# Nanobody substitutions against uroporphyrin-III C-methyltransferase

The nanobody covers one side of a helix in uroporphyrin-III C-methyltransferase, along with a nearby strand and loops. This surface mixes acidic and polar side chains with hydrophobic patches. All structures and binding outcomes here come from computation, with nothing measured.

Target sequence: MEHGIRIERVYSLAPGETGYRILVDRLWPRGISKAKLALDFWAKDLAPTPELRKWFSHRADRFEEFQTRYLAQLDAYDGANNFCTMCSDVLRNHDVLLLYAAKDEHNNQAVVLQAWLRQRLHR

Starting nanobody: QVQLVESGGGLVRTGGSLRLSCAASGSFSSGELIKWYRQAPGLQREWIATILGFRKIKYASSVEGRFTGSRENEETVYLYLNNLEPEDTAVYYCEVLTLRPSGNYWGQGTQVTVSS

Predicted complex (target, then binder):
């Protein structure tokens, strides 16, 4: 249990940053090649739905409601248990590194997913 | 639905090499956790390797340095068995854990026999 769940913006990612890299966006980040990102898993289905993302529109005043609706999406996701199992296996030897593209480092989907995952894994 | 078929097993002499494959009828792209196991006659199934996404692989100590896993594409995973010993004789299985649709799938296995 020495490994943890970390968050990093894709545009701030240092070369050689360690961890199992999970992208939590439905669209590929602009201006970053697959080779540069060196992604381990693209979690498109865990990213907010296009409807929820469009409604949220990165508005800080909507983040509390966004969090509520996104947590409901995650709880209803058919693959939620298997995703947690995958992350548990990863955490035995690596950090989980949740990657996102949004400019707001505090009010984004990766923050919500990190909290959700920590609760599901008792971390 | 995902159907898995292992192949590449066979009879090989001590010190020889084999390449096992695990081919899916569907895609592995949904973020699968892919594991290799083996089971020798009369023994419990033994975990031997985990392929974590596209780039990270963990091995059991019993095979580390001799076996190499790889994920070649979204439908096929390989396990390269080098410097084989009679103790490596077993049926080799792959297991895939999927996220869309959510599931846990096993292949039928492929026999590896290592002769003296």

Numbering runs sequentially along each chain rather than by an antibody scheme. At the start, CDR3 lies around the target's N82, CDR1 meets D89, and CDR2 reaches Y20, D40 and H94. Each variant alters the template, the best design so far, and is compared with it.

## L99A

The binder's L99, in CDR3, packs against target F41, N82 and F83 and makes a backbone hydrogen bond to Y77. L99A raises a flag for a large predicted loss of affinity. No reliable pose emerges, probably because alanine is too short to fill this partly aromatic site. The template is unchanged.

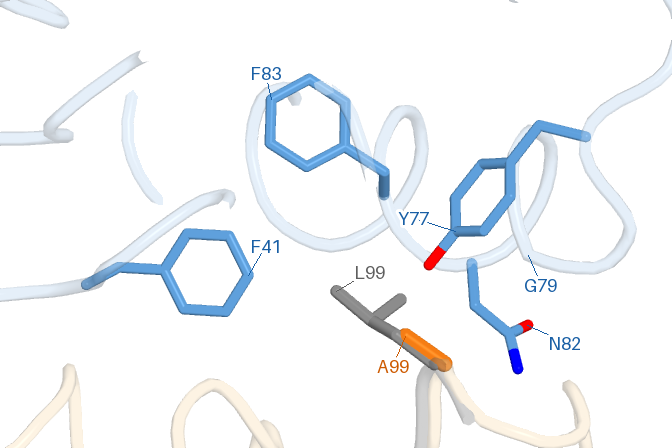
L99A near target F41, Y77, N82 and F83, with the old side chain gray, the new one orange and target residues blue. Here and below, any dashes link polar atoms that lie close in one sampled model; the text follows the consensus of the predictions, so the two can differ.

## R55G

In CDR2, R55 forms a salt bridge with target D40, touches A38 and hydrogen-bonds to its backbone, and sits near the like-charged R21. If R55G were made, binding would probably be compromised. The model cannot place this variant with confidence. Glycine gives up the charge pair and may loosen the loop, and R55 stays.

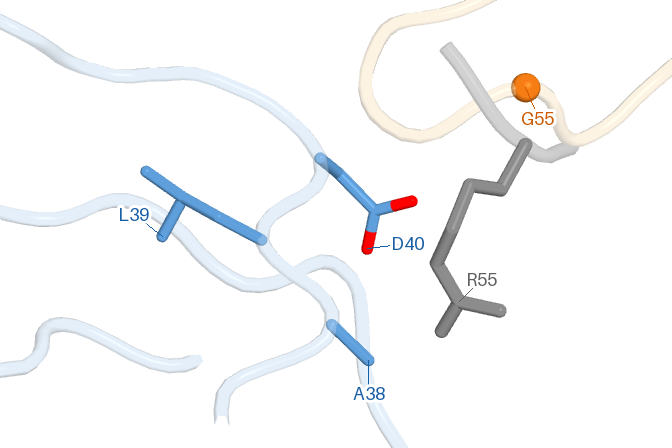
R55G, overlaid on the earlier pose, beside target A38, L39 and D40.

## K58A

The binder's K58, in CDR2, rests against target N93. Following K58A, the complex is predicted to be far more stable. Alanine only grazes D89 and N93, but other contacts appear: binder L33 with target T85, framework W47 with R92, and a hydrogen bond from T50 to D89. Removing a long, positive side chain near R92 may let the helix settle closer. This variant becomes the template.

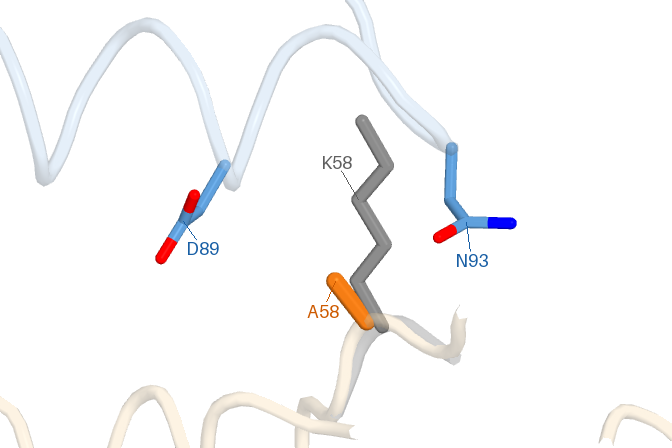
K58A beside target D89 and N93, with the old binder overlaid on the new pose.

## A58V and L97D

A58 lightly brushes target D89 and N93, while L97 in CDR3 packs against N82 and T85. Together, A58V and L97D likely disfavor complex formation strongly. No dependable pose is found, and neither is kept. Valine may crowd the helix, or aspartate may be costly to bury in leucine's place.

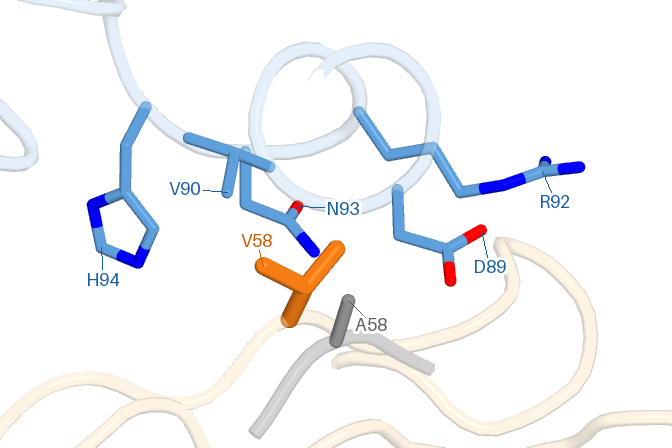
A58V among target D89, V90, R92, N93 and H94.

## T50Y, L52F and N104Y

In CDR2, T50 hydrogen-bonds to target D89 and L52 packs against Y20 and V90; CDR3's N104 just reaches N82. Consider T50Y, L52F and N104Y together: they are predicted to hurt binding badly. The binder's placement becomes uncertain, and the template stands. Three added rings may be too bulky, though none can be singled out.

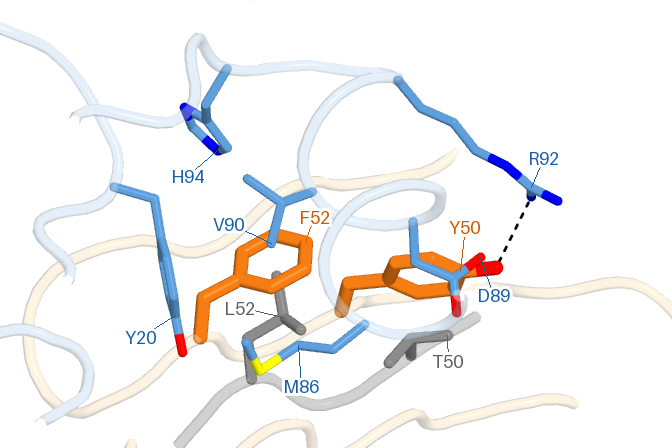
L52F and T50Y near target Y20, M86, D89 and V90.

## Y59T, L97P and S102N

The binder's Y59 makes a backbone hydrogen bond to target N93, L97 lies on N82 and T85, and S102 hydrogen-bonds to D78 and N82. The flag on Y59T, L97P and S102N is a probable large affinity loss. The set yields no trustworthy pose and is dropped. Proline could distort CDR3, but the other substitutions may contribute.

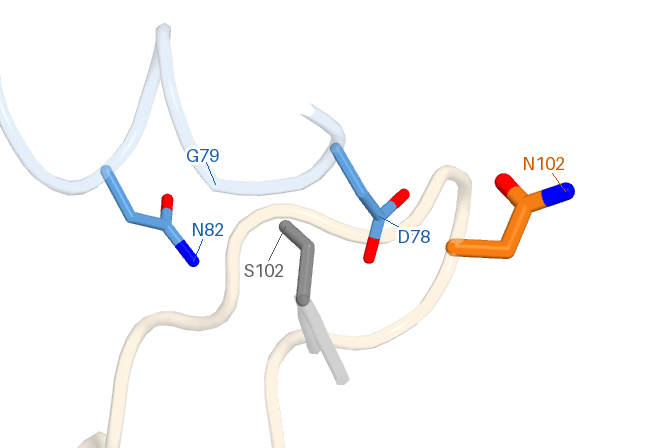
S102N, overlaid on the earlier pose, beside target D78, G79 and N82.

## I57Q and R100H

CDR2's I57 skims target N93 and H94, and CDR3's R100 forms a salt bridge with D45. With I57Q and R100H, binding would probably be about the same. Q57 makes a backbone hydrogen bond to H94, while H100 touches D45 without the salt bridge. Either that bridge matters little or the changes offset each other. The template is retained.

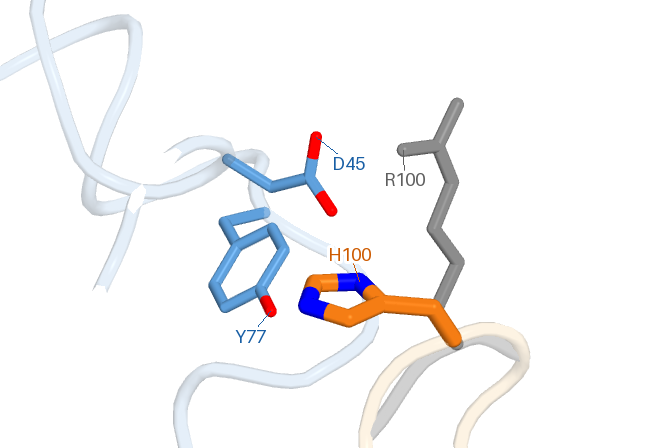
R100H beside target D45 and Y77.

## T98L

The binder's T98 hydrogen-bonds to target N82 through its backbone. After T98L, the modelled complex is less stable. That bond survives, and binder L99 and N104 gain hydrogen bonds to Y77 and N82, but L33 loses its packing on T85. The contacts do not clearly explain the decline, and the variant is set aside.

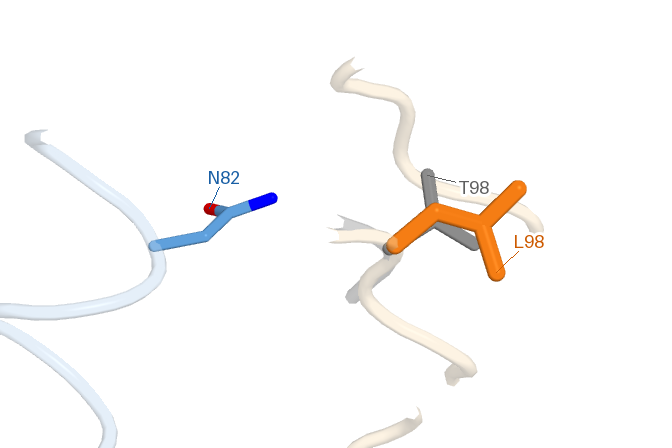
T98L beside target N82.

## L52K

The binder's L52 sits against target Y20 and V90. L52K is expected to work strongly against complex formation. Lysine keeps V90 and hydrogen-bonds to N93 and the D89 backbone, but leaves Y20. Binder L33 shifts from T85 to D89, and the W47 contact with R92 and T50 bond to D89 disappear. The new polar bonds apparently cannot replace this fit, so leucine remains.

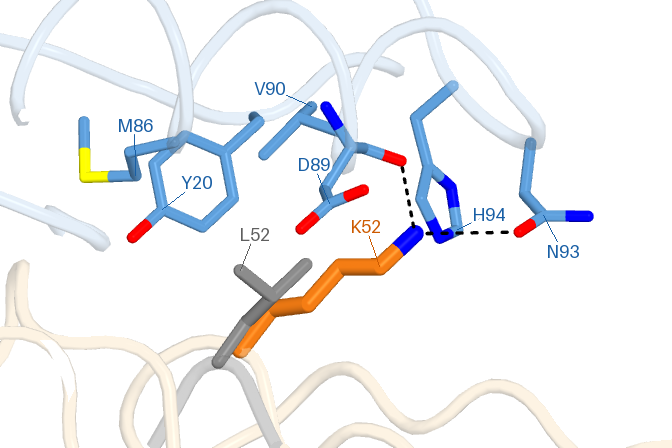
L52K near target Y20, D89, V90 and N93.

## L33I and T50R

CDR1's L33 packs against target T85 and M86, and T50 hydrogen-bonds to D89. L33I with T50R is predicted to hurt binding. I33 now touches M86 and D89. R50 lies against D89 and bonds to N93, but approaches the positive R92, which binder W47 no longer contacts. Repulsion is a plausible cause, though isoleucine's shape may also matter. Neither carries forward.

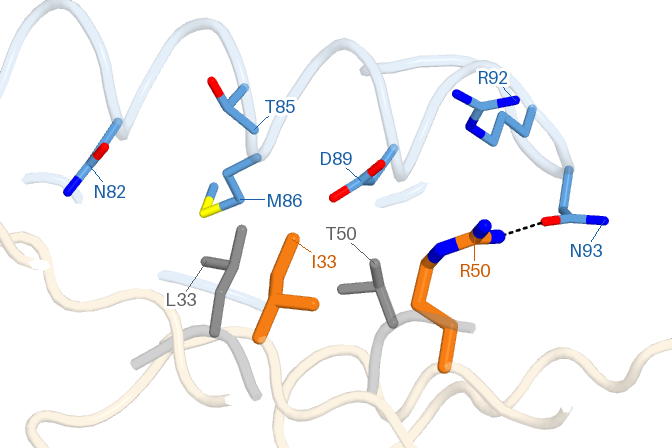
L33I and T50R near target T85, M86, D89, R92 and N93.

## T98L and P101G

T98 makes its backbone bond to target N82, and P101, also in CDR3, hardly reaches D78. T98L with P101G is flagged for a predicted affinity gain. Both new residues form backbone hydrogen bonds to N82. Binder L99 gains M86 and a backbone bond to Y77, and W47 gains D89; packing is lost between L33 and T85, L99 and F83, and R100 and D45.

Since T98L alone fares worse, P101G makes the difference in this pairing, perhaps by freeing the loop to wrap around N82. Both enter the template.

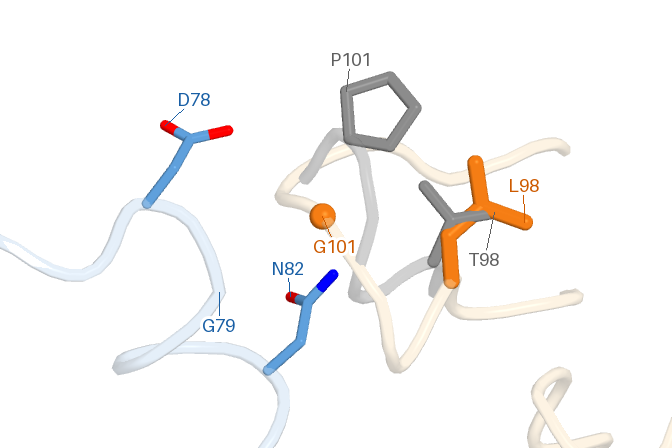
P101G and T98L beside target D78, G79 and N82.

## T50Y, A58V and L99E

Binder T50 bonds to target D89, A58 grazes D89 and N93, and L99 packs against F41 and M86. If T50Y, A58V and L99E were made, binding would probably be severely compromised. No convincing pose results, and all are discarded. Glutamate would put charge into a hydrophobic site, but both other substitutions also appear in earlier unfavorable sets, so the cause is unresolved.

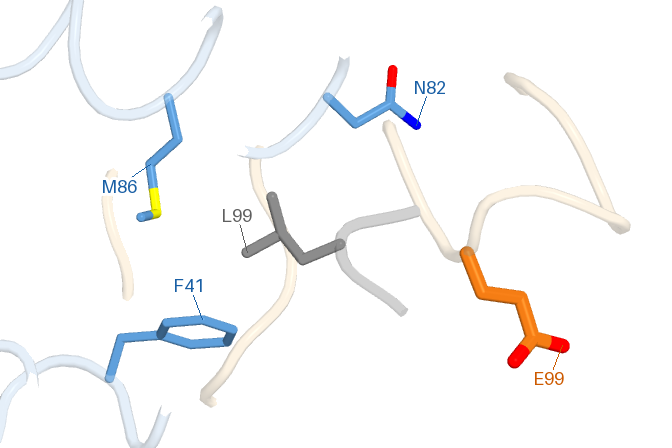
L99E, overlaid on the earlier pose, near target F41, N82 and M86.

## L33K, L52W and I57Q

Binder L33 touches target M86, L52 packs against Y20 and V90 with a backbone bond to Y20, and I57 skims N93 and H94. Following L33K, L52W and I57Q, the complex is computed to be much less stable. Its pose is uncertain, and the template holds. I57Q was tolerated alongside R100H, so suspicion falls more on lysine beside M86 or tryptophan's bulk.

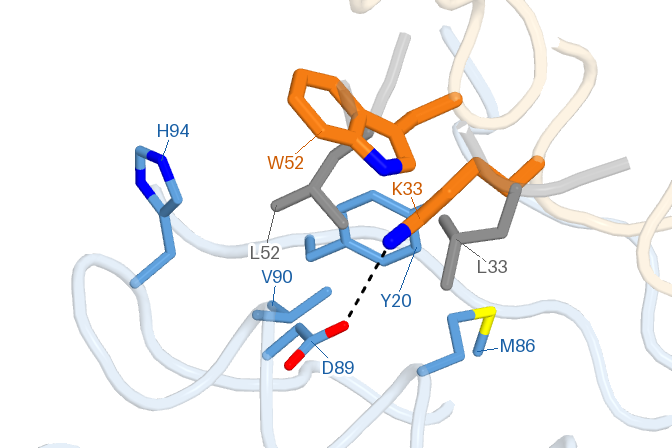
L52W and L33K near target Y20, M86, D89 and V90.

## L52F

The binder's L52 again starts against target Y20 and V90. L52F alone likely disfavors complex formation by a wide margin. The ring touches more of the target, adding M86 and D89, and binder R55 regains a salt bridge with D40. However, W47 loses its packing on D89 and K56 its packing on D40. The ring may displace its neighbors in this template, which keeps leucine.

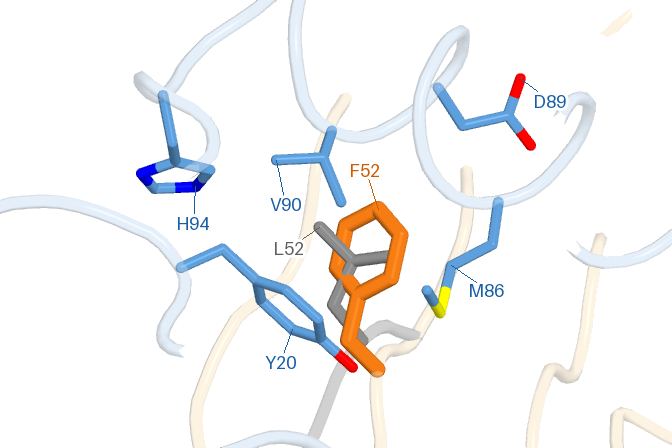
L52F among target Y20, M86, D89, V90 and H94.

## G31N, I57V and R100S

CDR1's G31 has no steady target contact, I57 brushes target N93 and H94, and R100 bonds to D45 and the W42 backbone. Taken together, G31N, I57V and R100S are predicted to help binding. V57 makes a backbone hydrogen bond to H94, N31 grazes F41, and S100 only skims D45 and Y77. Binder L52 loses its backbone bond to Y20, and K56 its packing on D40. The D45 salt bridge appears dispensable, but the source of the gain is unclear. All three join the template.

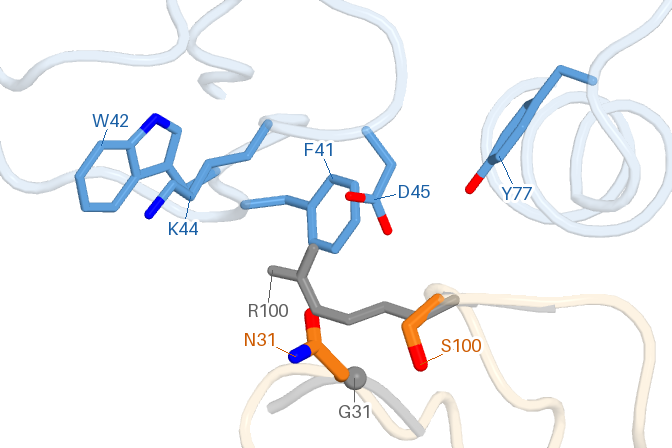
R100S and G31N near target F41, W42, D45 and Y77.

## S102T

The binder's S102 touches and hydrogen-bonds to target D78. S102T is flagged as probably neutral for affinity. Threonine keeps the packing without the hydrogen bond, suggesting that this bond contributes little. Serine stays.

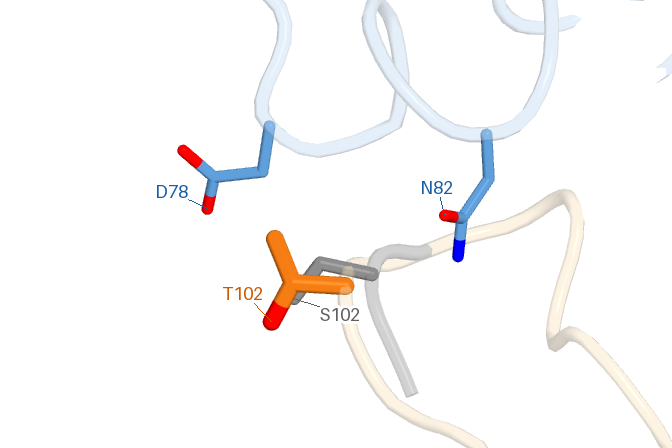
S102T beside target D78 and N82.

## L52F, F54S and G103S

Binder L52 packs against target Y20 and V90, F54 in CDR2 has no steady contact, and G103 makes a backbone bond to N82. With L52F, F54S and G103S, binding would probably be little changed. F52 again adds M86 and D89, S54 hydrogen-bonds to D40, and S103 keeps the N82 bond. Binder K56 trades packing on Y20 and H94 for D40, and E64 loses a bond to N93.

The earlier cost of L52F thus seems to depend on context, with either its companions or the updated template compensating. The template is unchanged.

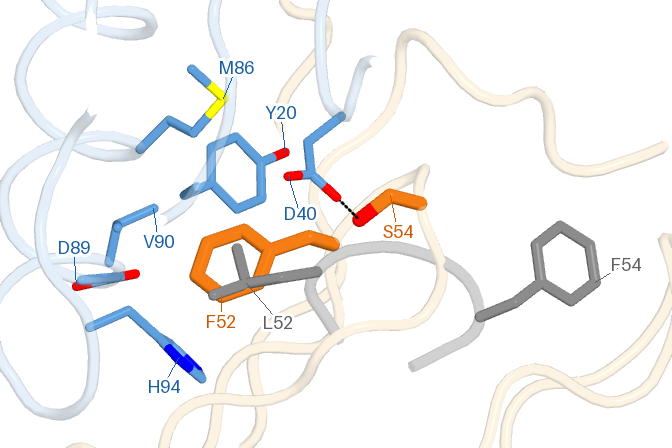
L52F and F54S near target Y20, D40, M86, D89 and V90.

## The resulting design

The best design carries G31N, I57V, K58A, T98L, R100S and P101G. It has a confidently modelled interface and is predicted to bind far better than the starting nanobody.

Final sequence: QVQLVESGGGLVRTGGSLRLSCAASGSFSSNELIKWYRQAPGLQREWIATILGFRKVAYASSVEGRFTGSRENEETVYLYLNNLEPEDTAVYYCEVLLLSGSGNYWGQGTQVTVSS

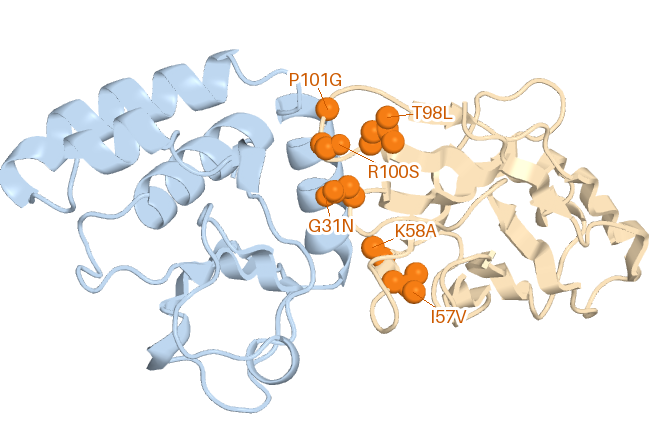
The final complex, with the target pale blue, the binder pale orange and side chains that differ from the start as orange spheres.

## What the target wants

The predictions favor a close fit along the target helix from N82 to N93. In CDR3, they favor leucine at 99 against target F41 and M86, and a loop that offers N82 backbone hydrogen bonds from 98, 101 and 103. L98 is favorable only with G101. L97 packs against N82 and T85 and is changed only in unfavorable combinations. Position 100 needs no positive charge, and 102 accepts serine or threonine.

Farther along, the favored arrangement has a small alanine at 58, a compact threonine at 50 bonding to target D89, and leucines at 33 and 52 covering M86, Y20 and V90. Binder K35 and K56 pair with target D89 and D40, and W47 packs against D89 and R92, though these three are never varied.

The predictions argue against alanine at 99, glycine at 55 and lysine at 52 or 58. Phenylalanine at 52 is neutral at best, and evidence against bulk at 50 or valine at 58 comes only from combinations. Overall, they favor side chains that fit without disturbing their neighbors over those that merely add contacts.